# Mutating a minibinder at the strand surface of a Bacillota N-acetyltransferase

The target is an N-acetyltransferase from Bacillota, possibly one domain of a larger protein. Its binding site is built mostly from β-strands, with their adjoining loops. All structures and all changes in binding described here are computational predictions, and none has been checked by experiment.

Target sequence: MLSINDLPGYEQVPREHRDYQIDWLHPDDIEQIVALETGFFPEPLTITKLTQLIQEPHTCYIVVRDGKQVIGYIGFQYFLAAAHTISMAVHAGYRREALATVIQKTADAVAKKHGARWFTGEVRVSNEPQLRFLRGLGWHEIGRCENFFKNGEDAIVVWNWL

Starting binder, 68 residues: MSEEEKKILEDIQIILTVIYFLIKKGLLDNSKKAELKHPGHDIEIIKEGNIIKIKIKGENTEIEIELK

Predicted starting complex, target first:
Amino acid sequence: MLSINDLPGYEQVPREHRDYQIDWLHPDDIEQIVALETGFFPEPLTITKLTQLIQEPHTCYIVVRDGKQVIGYIGFQYFLAAAHTISMAVHAGYRREALATVIQKTADAVAKKHGARWFTGEVRVSNEPQLRFLRGLGWHEIGRCENFFKNGEDAIVVWNWL
Amino acid sequence: MSEEEKKILEDIQIILTVIYFLIKKGLLDNSKKAELKHPGHDIEIIKEGNIIKIKIKGENTEIEIELK
């Protein structure tokens, strides 16, 4: 379990929301995460799939809560020297870029403690807000996969050094 | 190990790891093509039927891998 004092983005949470809790995913969070997935993604994770993922080795889910409400999360897996994003989202009612930055930097720190030296992911070509967010964090767009998603959309392969 | 040898091993690890996660995320579900650019290497991955072809081309390196 990570201590909140070990999380590198803790001080960057907006001051009016500094009572947010950053923690590992608890099974009670699953329904809320799936609800966020459904609101943001054409191919959301299901309750069944998320339940399976959190039991896989080398898989981490980090959540941010405002009280009992999940307001953001990231799931990732690590293998050899890489970490790889499963999915991430921030609740639409919150300051998305600041909270997303805290979430990503927390995941970077956790992955680094597990030996990761870089972080990778795939972003829909239509998801310009996510591409802009990652570029702002110094991520690189290193490739493209044709028809990667079920609806036929291409993915941009993204990557950053840790 | 020399600094050059460390860089080569790091590049190989990056390439293999990115390919691994792309495969795990379904790169190979249909006749998909992926192109990756990493400093010094151009990488092309093509699935044709049940055969996966990976071409890695650098300044002095050309590797072709075929998987079933």
């Amino acid at each position: 379990m990570l201590s909140i004092n070990d999380l590198p983005g803790y001080e960057q949470v907006p001051r009016e929301h500094r009572d947010y809790q950053i923690d590992w995913l608890h099974p009670d969070d699953i329904e809320q995460i799936v609800a966020l997935e459904t609101g943001f993604f054409p191919e959301p994770l299901t309750i069944t799939k998320l339940t399976q993922l959190i039991q896989e080795p080398h898989t981490c889910y980090i959540v941010v809560r405002d009280g009992k409400q999940v307001i953001g999360y990231i799931g990732f897996q690590y293998f050899l020297a890489a970490a790889h994003t499963i999915s991430m989202a921030v609740h639409a009612g919150y300051r998305r870029e600041a909270l997303a930055t805290v979430i990503q930097k927390t995941a970077d720190a956790v992955a680094k403690k597990h030996g990761a030296r870089w972080f990778t992911g795939e972003v829909r070509v239509s998801n310009e807000p996510q591409l802009r967010f990652l570029r702002g964090l110094g991520w690189h767009e290193i490739g493209r996969c044709e028809n990667f998603f079920k609806n036929g959309e291409d993915a941009i392969v993204v990557w950053n050094w840790l | 190990m020399s600094e050059e040898e460390k860089k080569i091993l790091e590049d190989i690890q990056i390439i293999l790891t990115v390919i691994y996660f792309l495969i795990k995320k379904g790169l190979l579900d249909n006749s998909k093509k992926a192109e990756l650019k990493h400093p010094g290497h151009d990488i092309e991955i093509i699935k044709e039927g049940n055969i996966i072809k990976i071409k890695i081309k650098g300044e002095n390196t050309e590797i072709e891998i075929e998987l079933k």

The binder's first helix lies across the site, from target Trp118, Trp159 and Trp161 toward target Phe79, His84 and Phe148. A loop then leads into the binder's first strand, which forms backbone hydrogen bonds with target Ile142, Arg144 and Glu146. Every mutation is in the binder, and each design is made from, and compared with, the best design so far.

## 1. Val18 to Ile and His38 to Phe

With Val18 changed to Ile and His38 to Phe, predicted binding is much stronger. In the helix, Val18 only grazed the target, whereas the longer Ile18 rests against target Thr120, Ile142 and Trp159. On the strand, His38 hardly reached target Trp159, but Phe38 meets both it and Ile142. The two probably bury the same nonpolar patch, though their shares cannot be separated. Binder Thr17 also gains a hydrogen bond to target Trp118. Both mutations are carried forward.

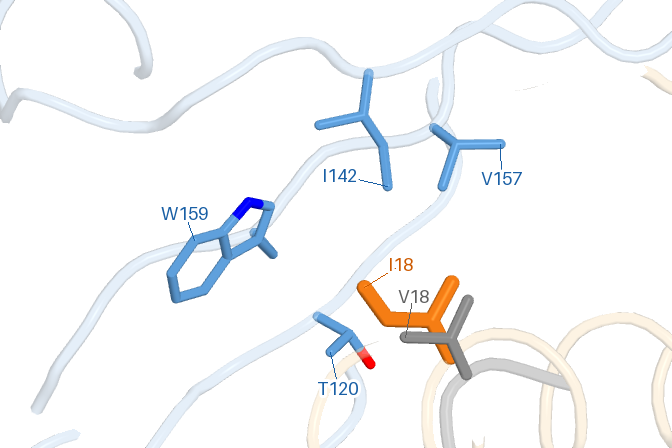
Val18 to Ile beside target Thr120, Ile142, Val157 and Trp159, with the old side chain gray, the new one orange and target residues blue. Dashes in these pictures mark polar contacts in a single prediction; a bond that most other predictions lack is treated as absent in the text.

## 2. Ile14 to Met and Phe38 to Trp

Changing Ile14 to Met and Phe38 to Trp gives much lower predicted affinity. Ile14 touches target Trp118, Trp159 and Trp161, while the flexible Met14 misses Trp161. Trp38 keeps the partners of Phe38. Binder Glu10, Gln13 and Thr17 also lose tryptophan contacts, suggesting a less well seated helix. Neither mutation is kept.

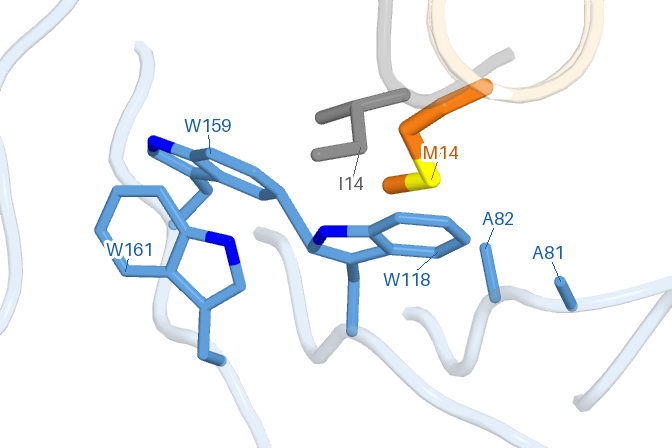
Ile14 to Met, with target Trp118, Trp159 and Trp161.

## 3. Ile14 to Leu and Phe21 to Gln

The design combining Ile14 to Leu with Phe21 to Gln is much less likely to bind, by the model, and is dropped. Leu14, like Met14, misses target Trp161. Further along the helix, Phe21 lies against target Phe79 and His84, but polar Gln21 retains only His84. Either loss of nonpolar contact could be responsible.

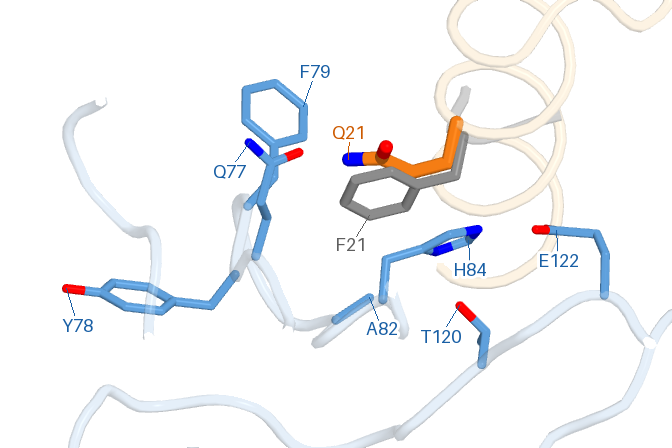
Phe21 to Gln, with target Gln77, Phe79 and His84.

## 4. Leu27 to Ile and Leu36 to Ile

Replacing both Leu27 and Leu36 with Ile makes predicted binding much weaker. In the loop, Leu27 sits against target Cys145 and Phe148, which Ile27 merely brushes. On the strand, Ile36 exchanges target Gly143 and Val157 for Ile142. The two amino acids are isomers, so shape is the likely issue: isoleucine branches nearer the backbone. Both leucines stay.

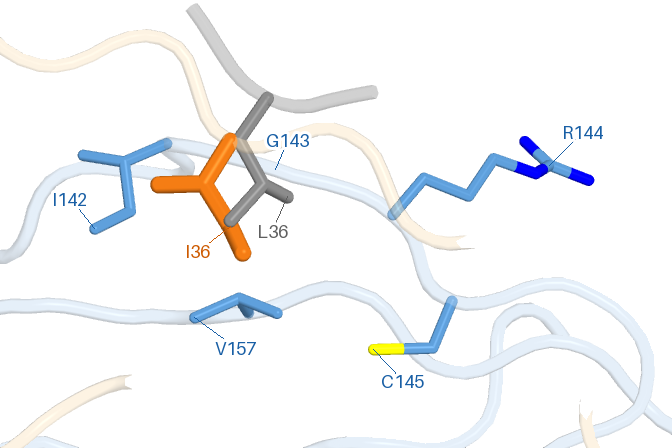
Leu36 to Ile, with target Ile142, Gly143 and Val157.

## 5. Phe21 to Asn and Leu36 to Asn

When Phe21 and Leu36 both become Asn, predicted affinity is far lower, and the design is discarded. The model cannot place this binder reliably, so its contacts are unknown. Small amides are presumably poor substitutes for a ring against target Phe79 and a hydrocarbon against target Val157.

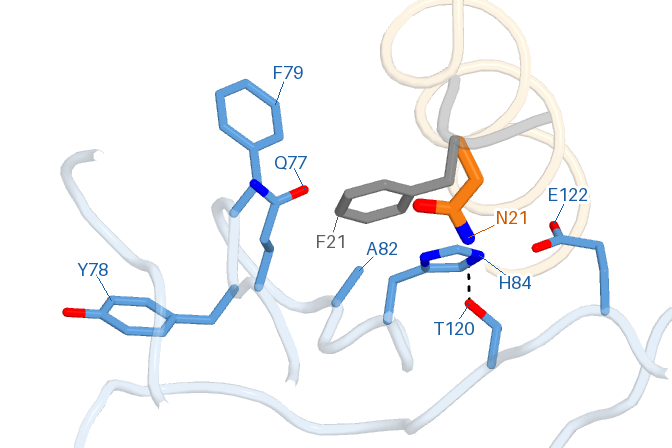
Phe21 to Asn, with target Gln77, Phe79 and His84.

## 6. Phe21 to Tyr and Lys37 to Glu

Phe21 to Tyr with Lys37 to Glu leaves predicted binding essentially unchanged. Tyr21 keeps the ring contacts with target Phe79 and His84, so its hydroxyl seems tolerated. Position 37 bonds to target Ile142 through the backbone, which may explain why reversing its charge has little apparent effect. The best design so far is retained.

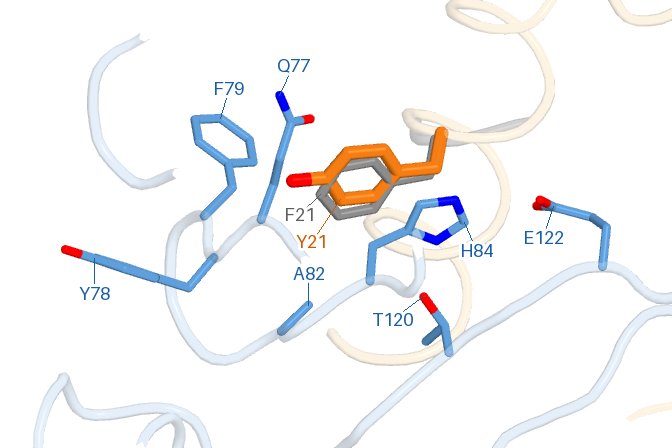
Phe21 to Tyr, with target Phe79 and His84.

## 7. Ile18 to Leu and Leu27 to Glu

Predicted binding is much weaker after Ile18 to Leu and Leu27 to Glu. Leu18 holds target Thr120 and Trp159 but loses Ile142. Glu27 loses target Cys145 and brings a charge against Phe148, probably a poor setting for a carboxylate. Binder Phe21 gains neighbors, but several contacts with the target tryptophans disappear. The pair is rejected.

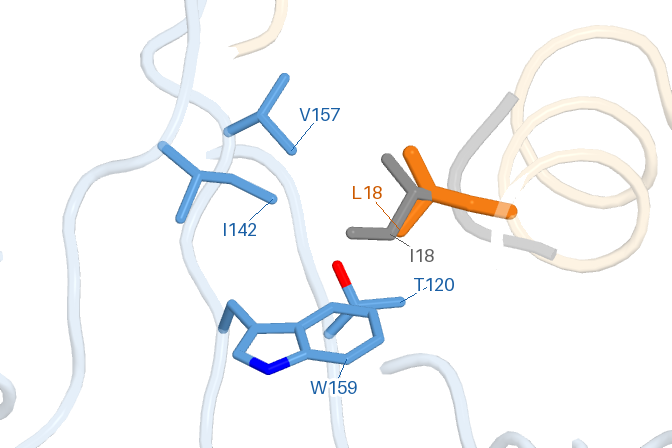
Ile18 to Leu, with target Thr120, Ile142 and Trp159.

## 8. Phe21 to Arg and Leu36 to Arg

Substituting Arg for both Phe21 and Leu36 makes the binder far less likely to bind, by the model, and neither mutation is adopted. No dependable arrangement of the complex emerges. Large charged groups, like the earlier amides, appear unsuitable in at least one of these packing positions.

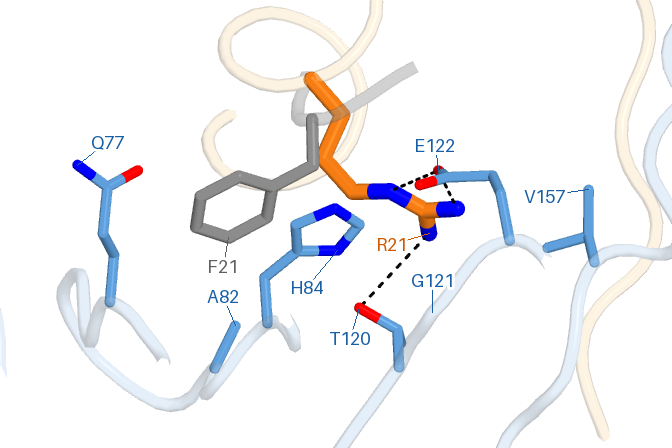
Phe21 to Arg, with target Gln77, His84 and Glu122.

## 9. Tyr20 to Trp and Lys25 to Val

Tyr20 to Trp and Lys25 to Val together yield much lower predicted affinity. Trp20 meets target Phe79, as Tyr20 did. Val25 still touches target His84 and Phe148, but cannot form the lysine's salt bridge to target Glu122. That uncompensated loss may contribute, as may lost binder contacts with target Trp118 and Trp159. The mutations are set aside.

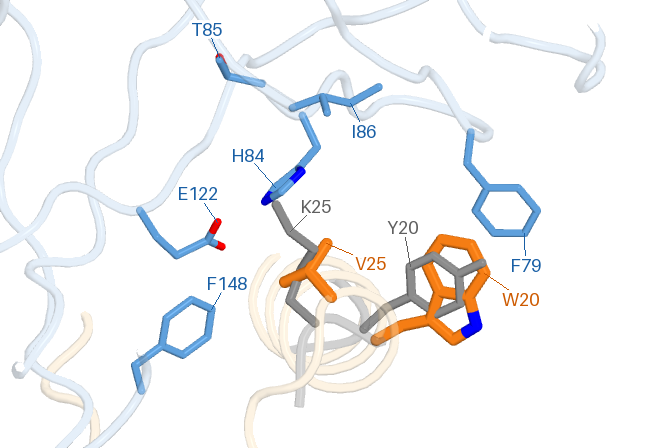
Lys25 to Val and Tyr20 to Trp, with target Phe79, His84, Glu122 and Phe148.

## 10. Asn30 to Gln and Lys37 to Ile

Mutating Asn30 to Gln and Lys37 to Ile weakens predicted binding, so neither is kept. In the loop, Gln30 preserves the hydrogen bond to the backbone of target Asn147 and adds one to that of Phe149. Ile37 maintains the strand pairing with target Ile142. These contacts do not explain the decline.

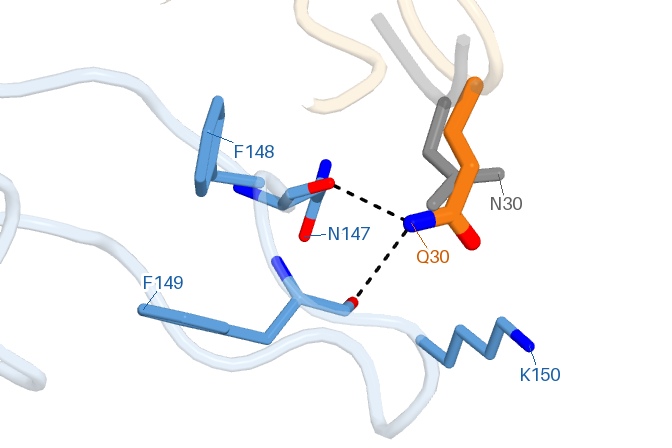
Asn30 to Gln, with target Asn147, Phe148 and Phe149.

## 11. Lys25 to Tyr and Leu27 to Phe

With Lys25 changed to Tyr and Leu27 to Phe, the binder is more likely to bind, by the model. Tyr25 gives up target Glu122 and Phe148, but lies against His84 and Ile86 and hydrogen-bonds to Gln77. The salt bridge thus seems dispensable when other contacts replace it. Phe27 keeps target Cys145 while leaving Phe148, and binder Ser31 gains hydrogen bonds to the backbone of target Glu146 and Asn147. The gain belongs to the pair, and this becomes the best design so far.

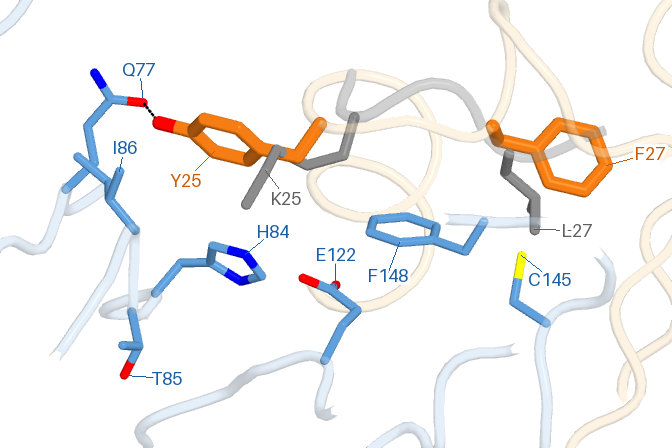
Lys25 to Tyr and Leu27 to Phe, with target Gln77, His84, Ile86, Glu122 and Cys145.

## 12. Ile14 to Tyr and Lys37 to Ser

Predicted affinity is much lower with Ile14 to Tyr and Lys37 to Ser. Ser37 keeps the backbone bond to target Ile142. Tyr14 touches target Trp118 and Trp161 but loses Trp159, and binder Glu10, Gln13 and Thr17 again lose tryptophan contacts. A flat ring probably fits this spot less well than compact isoleucine. Both mutations are dropped.

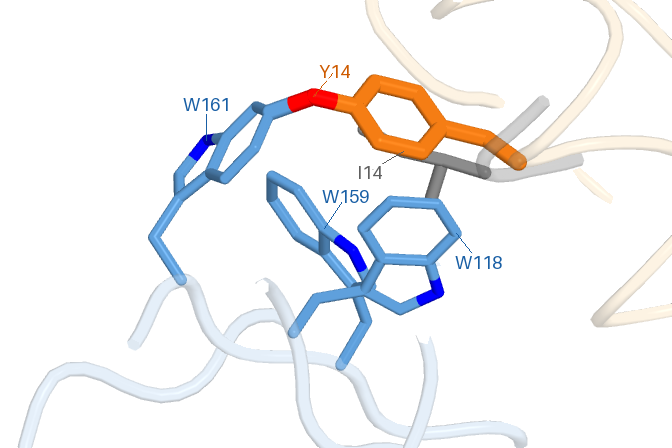
Ile14 to Tyr, with target Trp118, Trp159 and Trp161.

## 13. Ile14 to Glu and Glu35 to Lys

Ile14 to Glu, paired with Glu35 to Lys, gives far weaker predicted binding and is not retained. Lys35 preserves the backbone bond to target Arg144. Glu14 reaches the same target tryptophans as Ile14, but burying a carboxylate among them is probably costly. Binder Glu10 also loses its salt bridge to target Arg117.

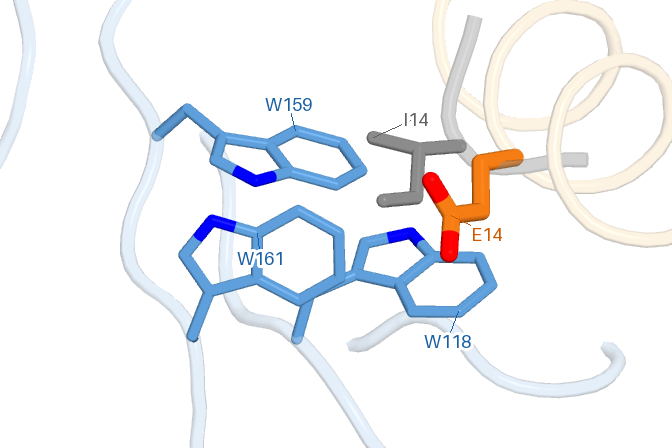
Ile14 to Glu, with target Trp118, Trp159 and Trp161.

## 14. Ile18 to Met and Lys32 to Phe

The model rates a binder with Ile18 to Met and Lys32 to Phe much less likely to bind. Loop position 32 only skims the target in either form. Met18 keeps target Thr120 but loses Trp159, and binder Thr17 loses its bond to target Trp118. As with leucine, a side chain of different shape seems to unsettle the helix. Neither mutation is carried forward.

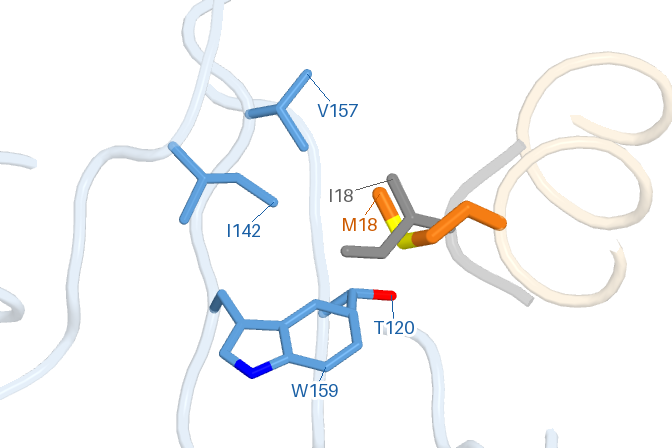
Ile18 to Met, with target Thr120, Ile142 and Trp159.

## 15. Tyr20 to Phe and Phe27 to Tyr

Changing Tyr20 to Phe and Phe27 to Tyr leaves predicted affinity much lower. Phe20 still meets target Phe79, but Tyr27 moves from target Cys145 to Phe148. Ile and Glu at this position also came away from Cys145, suggesting that this contact matters, although the hydroxyl removed at position 20 could contribute too. The best design so far stands.

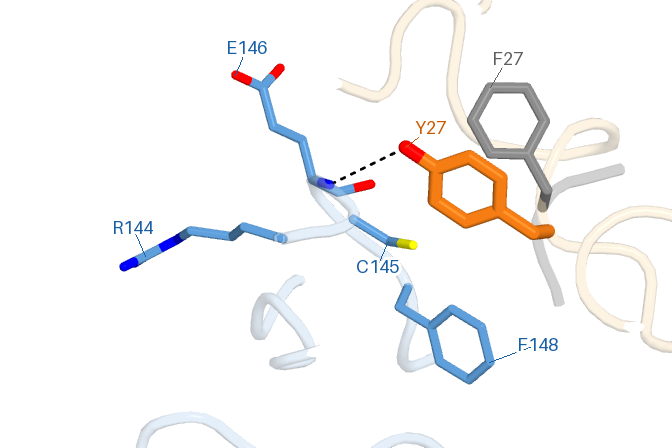
Phe27 to Tyr, with target Cys145 and Phe148.

## 16. Gln13 to Met and Leu28 to Ala

Gln13 to Met together with Leu28 to Ala makes predicted binding stronger. Met13 lies against target Trp118, as Gln13 did, and its nonpolar side chain may suit the indole ring better. Loop position 28 has no lasting target contact before or after, so any effect there is probably indirect. Binder Ile18 regains target Ile142, and binder Asn30 shifts onto target Phe148. Neither mutation is tested alone, and both are carried forward.

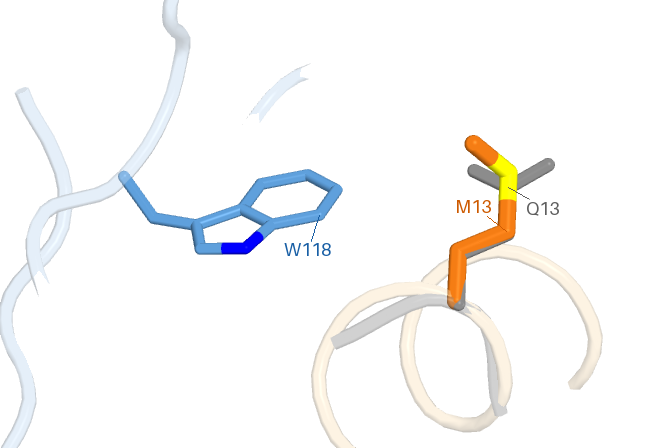
Gln13 to Met, with target Trp118.

## 17. Ala34 to Trp and Leu36 to Met

After Ala34 to Trp and Leu36 to Met, predicted binding is much weaker. Met36 keeps the leucine's partners, target Ile142, Gly143 and Val157. Ala34 touched only target Cys145, while Trp34 spreads onto Glu146 and Phe148. However, binder Phe27 loses target Cys145 and binder Tyr25 loses target Ile86, suggesting that the bulky ring crowds its neighbors. The design is discarded.

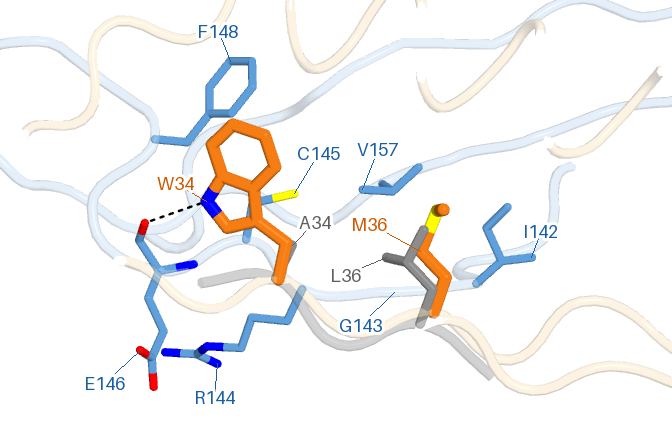
Leu36 to Met and Ala34 to Trp, with target Ile142, Cys145, Phe148 and Val157.

## 18. Phe21 to Ile and Lys32 to Glu

Phe21 to Ile with Lys32 to Glu lowers predicted affinity, and the pair is not kept. Glu32, like the lysine, scarcely reaches target Glu146. Ile21 retains target His84 but trades Gln77 and Phe79 for Trp118 and Thr120, while binder Glu10 and Met13 lose their hold on the target. Nonpolar character alone seems not to replace the ring.

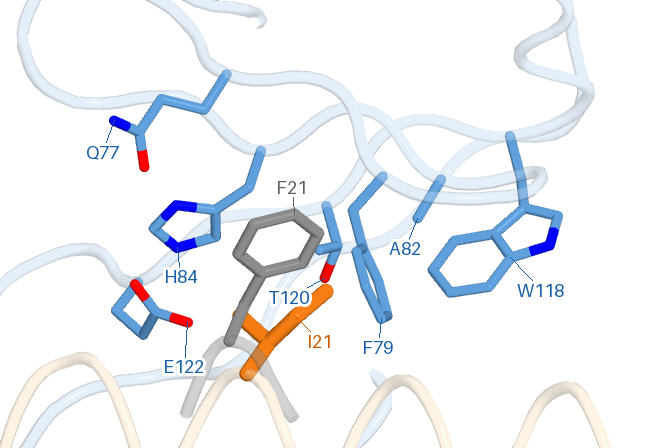
Phe21 to Ile, with target Gln77, Phe79, His84, Trp118 and Thr120.

## What the target favors

Design 16 is the best overall, with a confidently modelled interface and much stronger predicted binding than the start. It carries Met13, Ile18, Tyr25, Phe27, Ala28 and Phe38.

Its sequence: MSEEEKKILEDIMIILTIIYFLIKYGFADNSKKAELKFPGHDIEIIKEGNIIKIKIKGENTEIEIELK

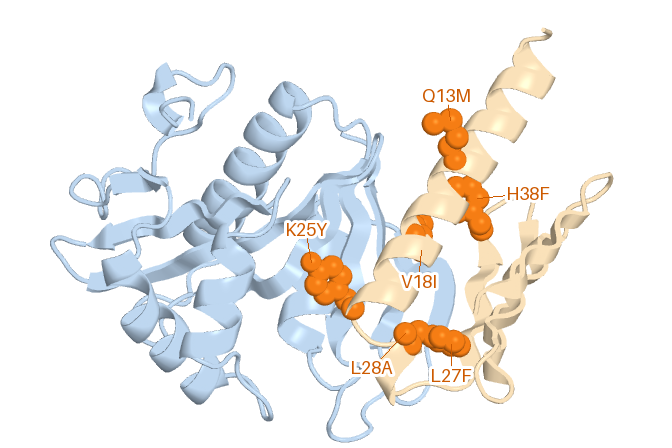
The whole final complex, with the target pale blue, the binder pale orange and side chains that differ from the start as orange spheres.

Because mutations come in pairs, preferences at single positions are inferences. The predictions favor a binder helix with isoleucine at 14, among target Trp118, Trp159 and Trp161, and at 18, against target Thr120, Ile142 and Trp159. Around these, binder Met13 and Thr17 engage target Trp118, and binder Glu10 pairs with target Arg117. Further along, the model prefers Phe or Tyr at binder position 21 against target Phe79 and His84, and Tyr25 reaching target Gln77 and Ile86. It also favors keeping binder Tyr20 beside target Phe79.

In the binder's loop and strand, the predictions favor Phe27 and a small Ala34 on target Cys145, Leu36 on target Val157, and Phe38 on target Trp159. Binder positions 33, 35 and 37 pair with the target through the backbone, although this does not guarantee that their side chains can be changed freely.

The predictions argue against charges at binder positions 14, 21, 27 and 36, small amides at 21 and 36, and tryptophan at 34 or 38. Even conservative swaps at 14, 18 and 36 accompany much weaker predicted binding, so this surface appears to select for side-chain shape as well as hydrophobicity.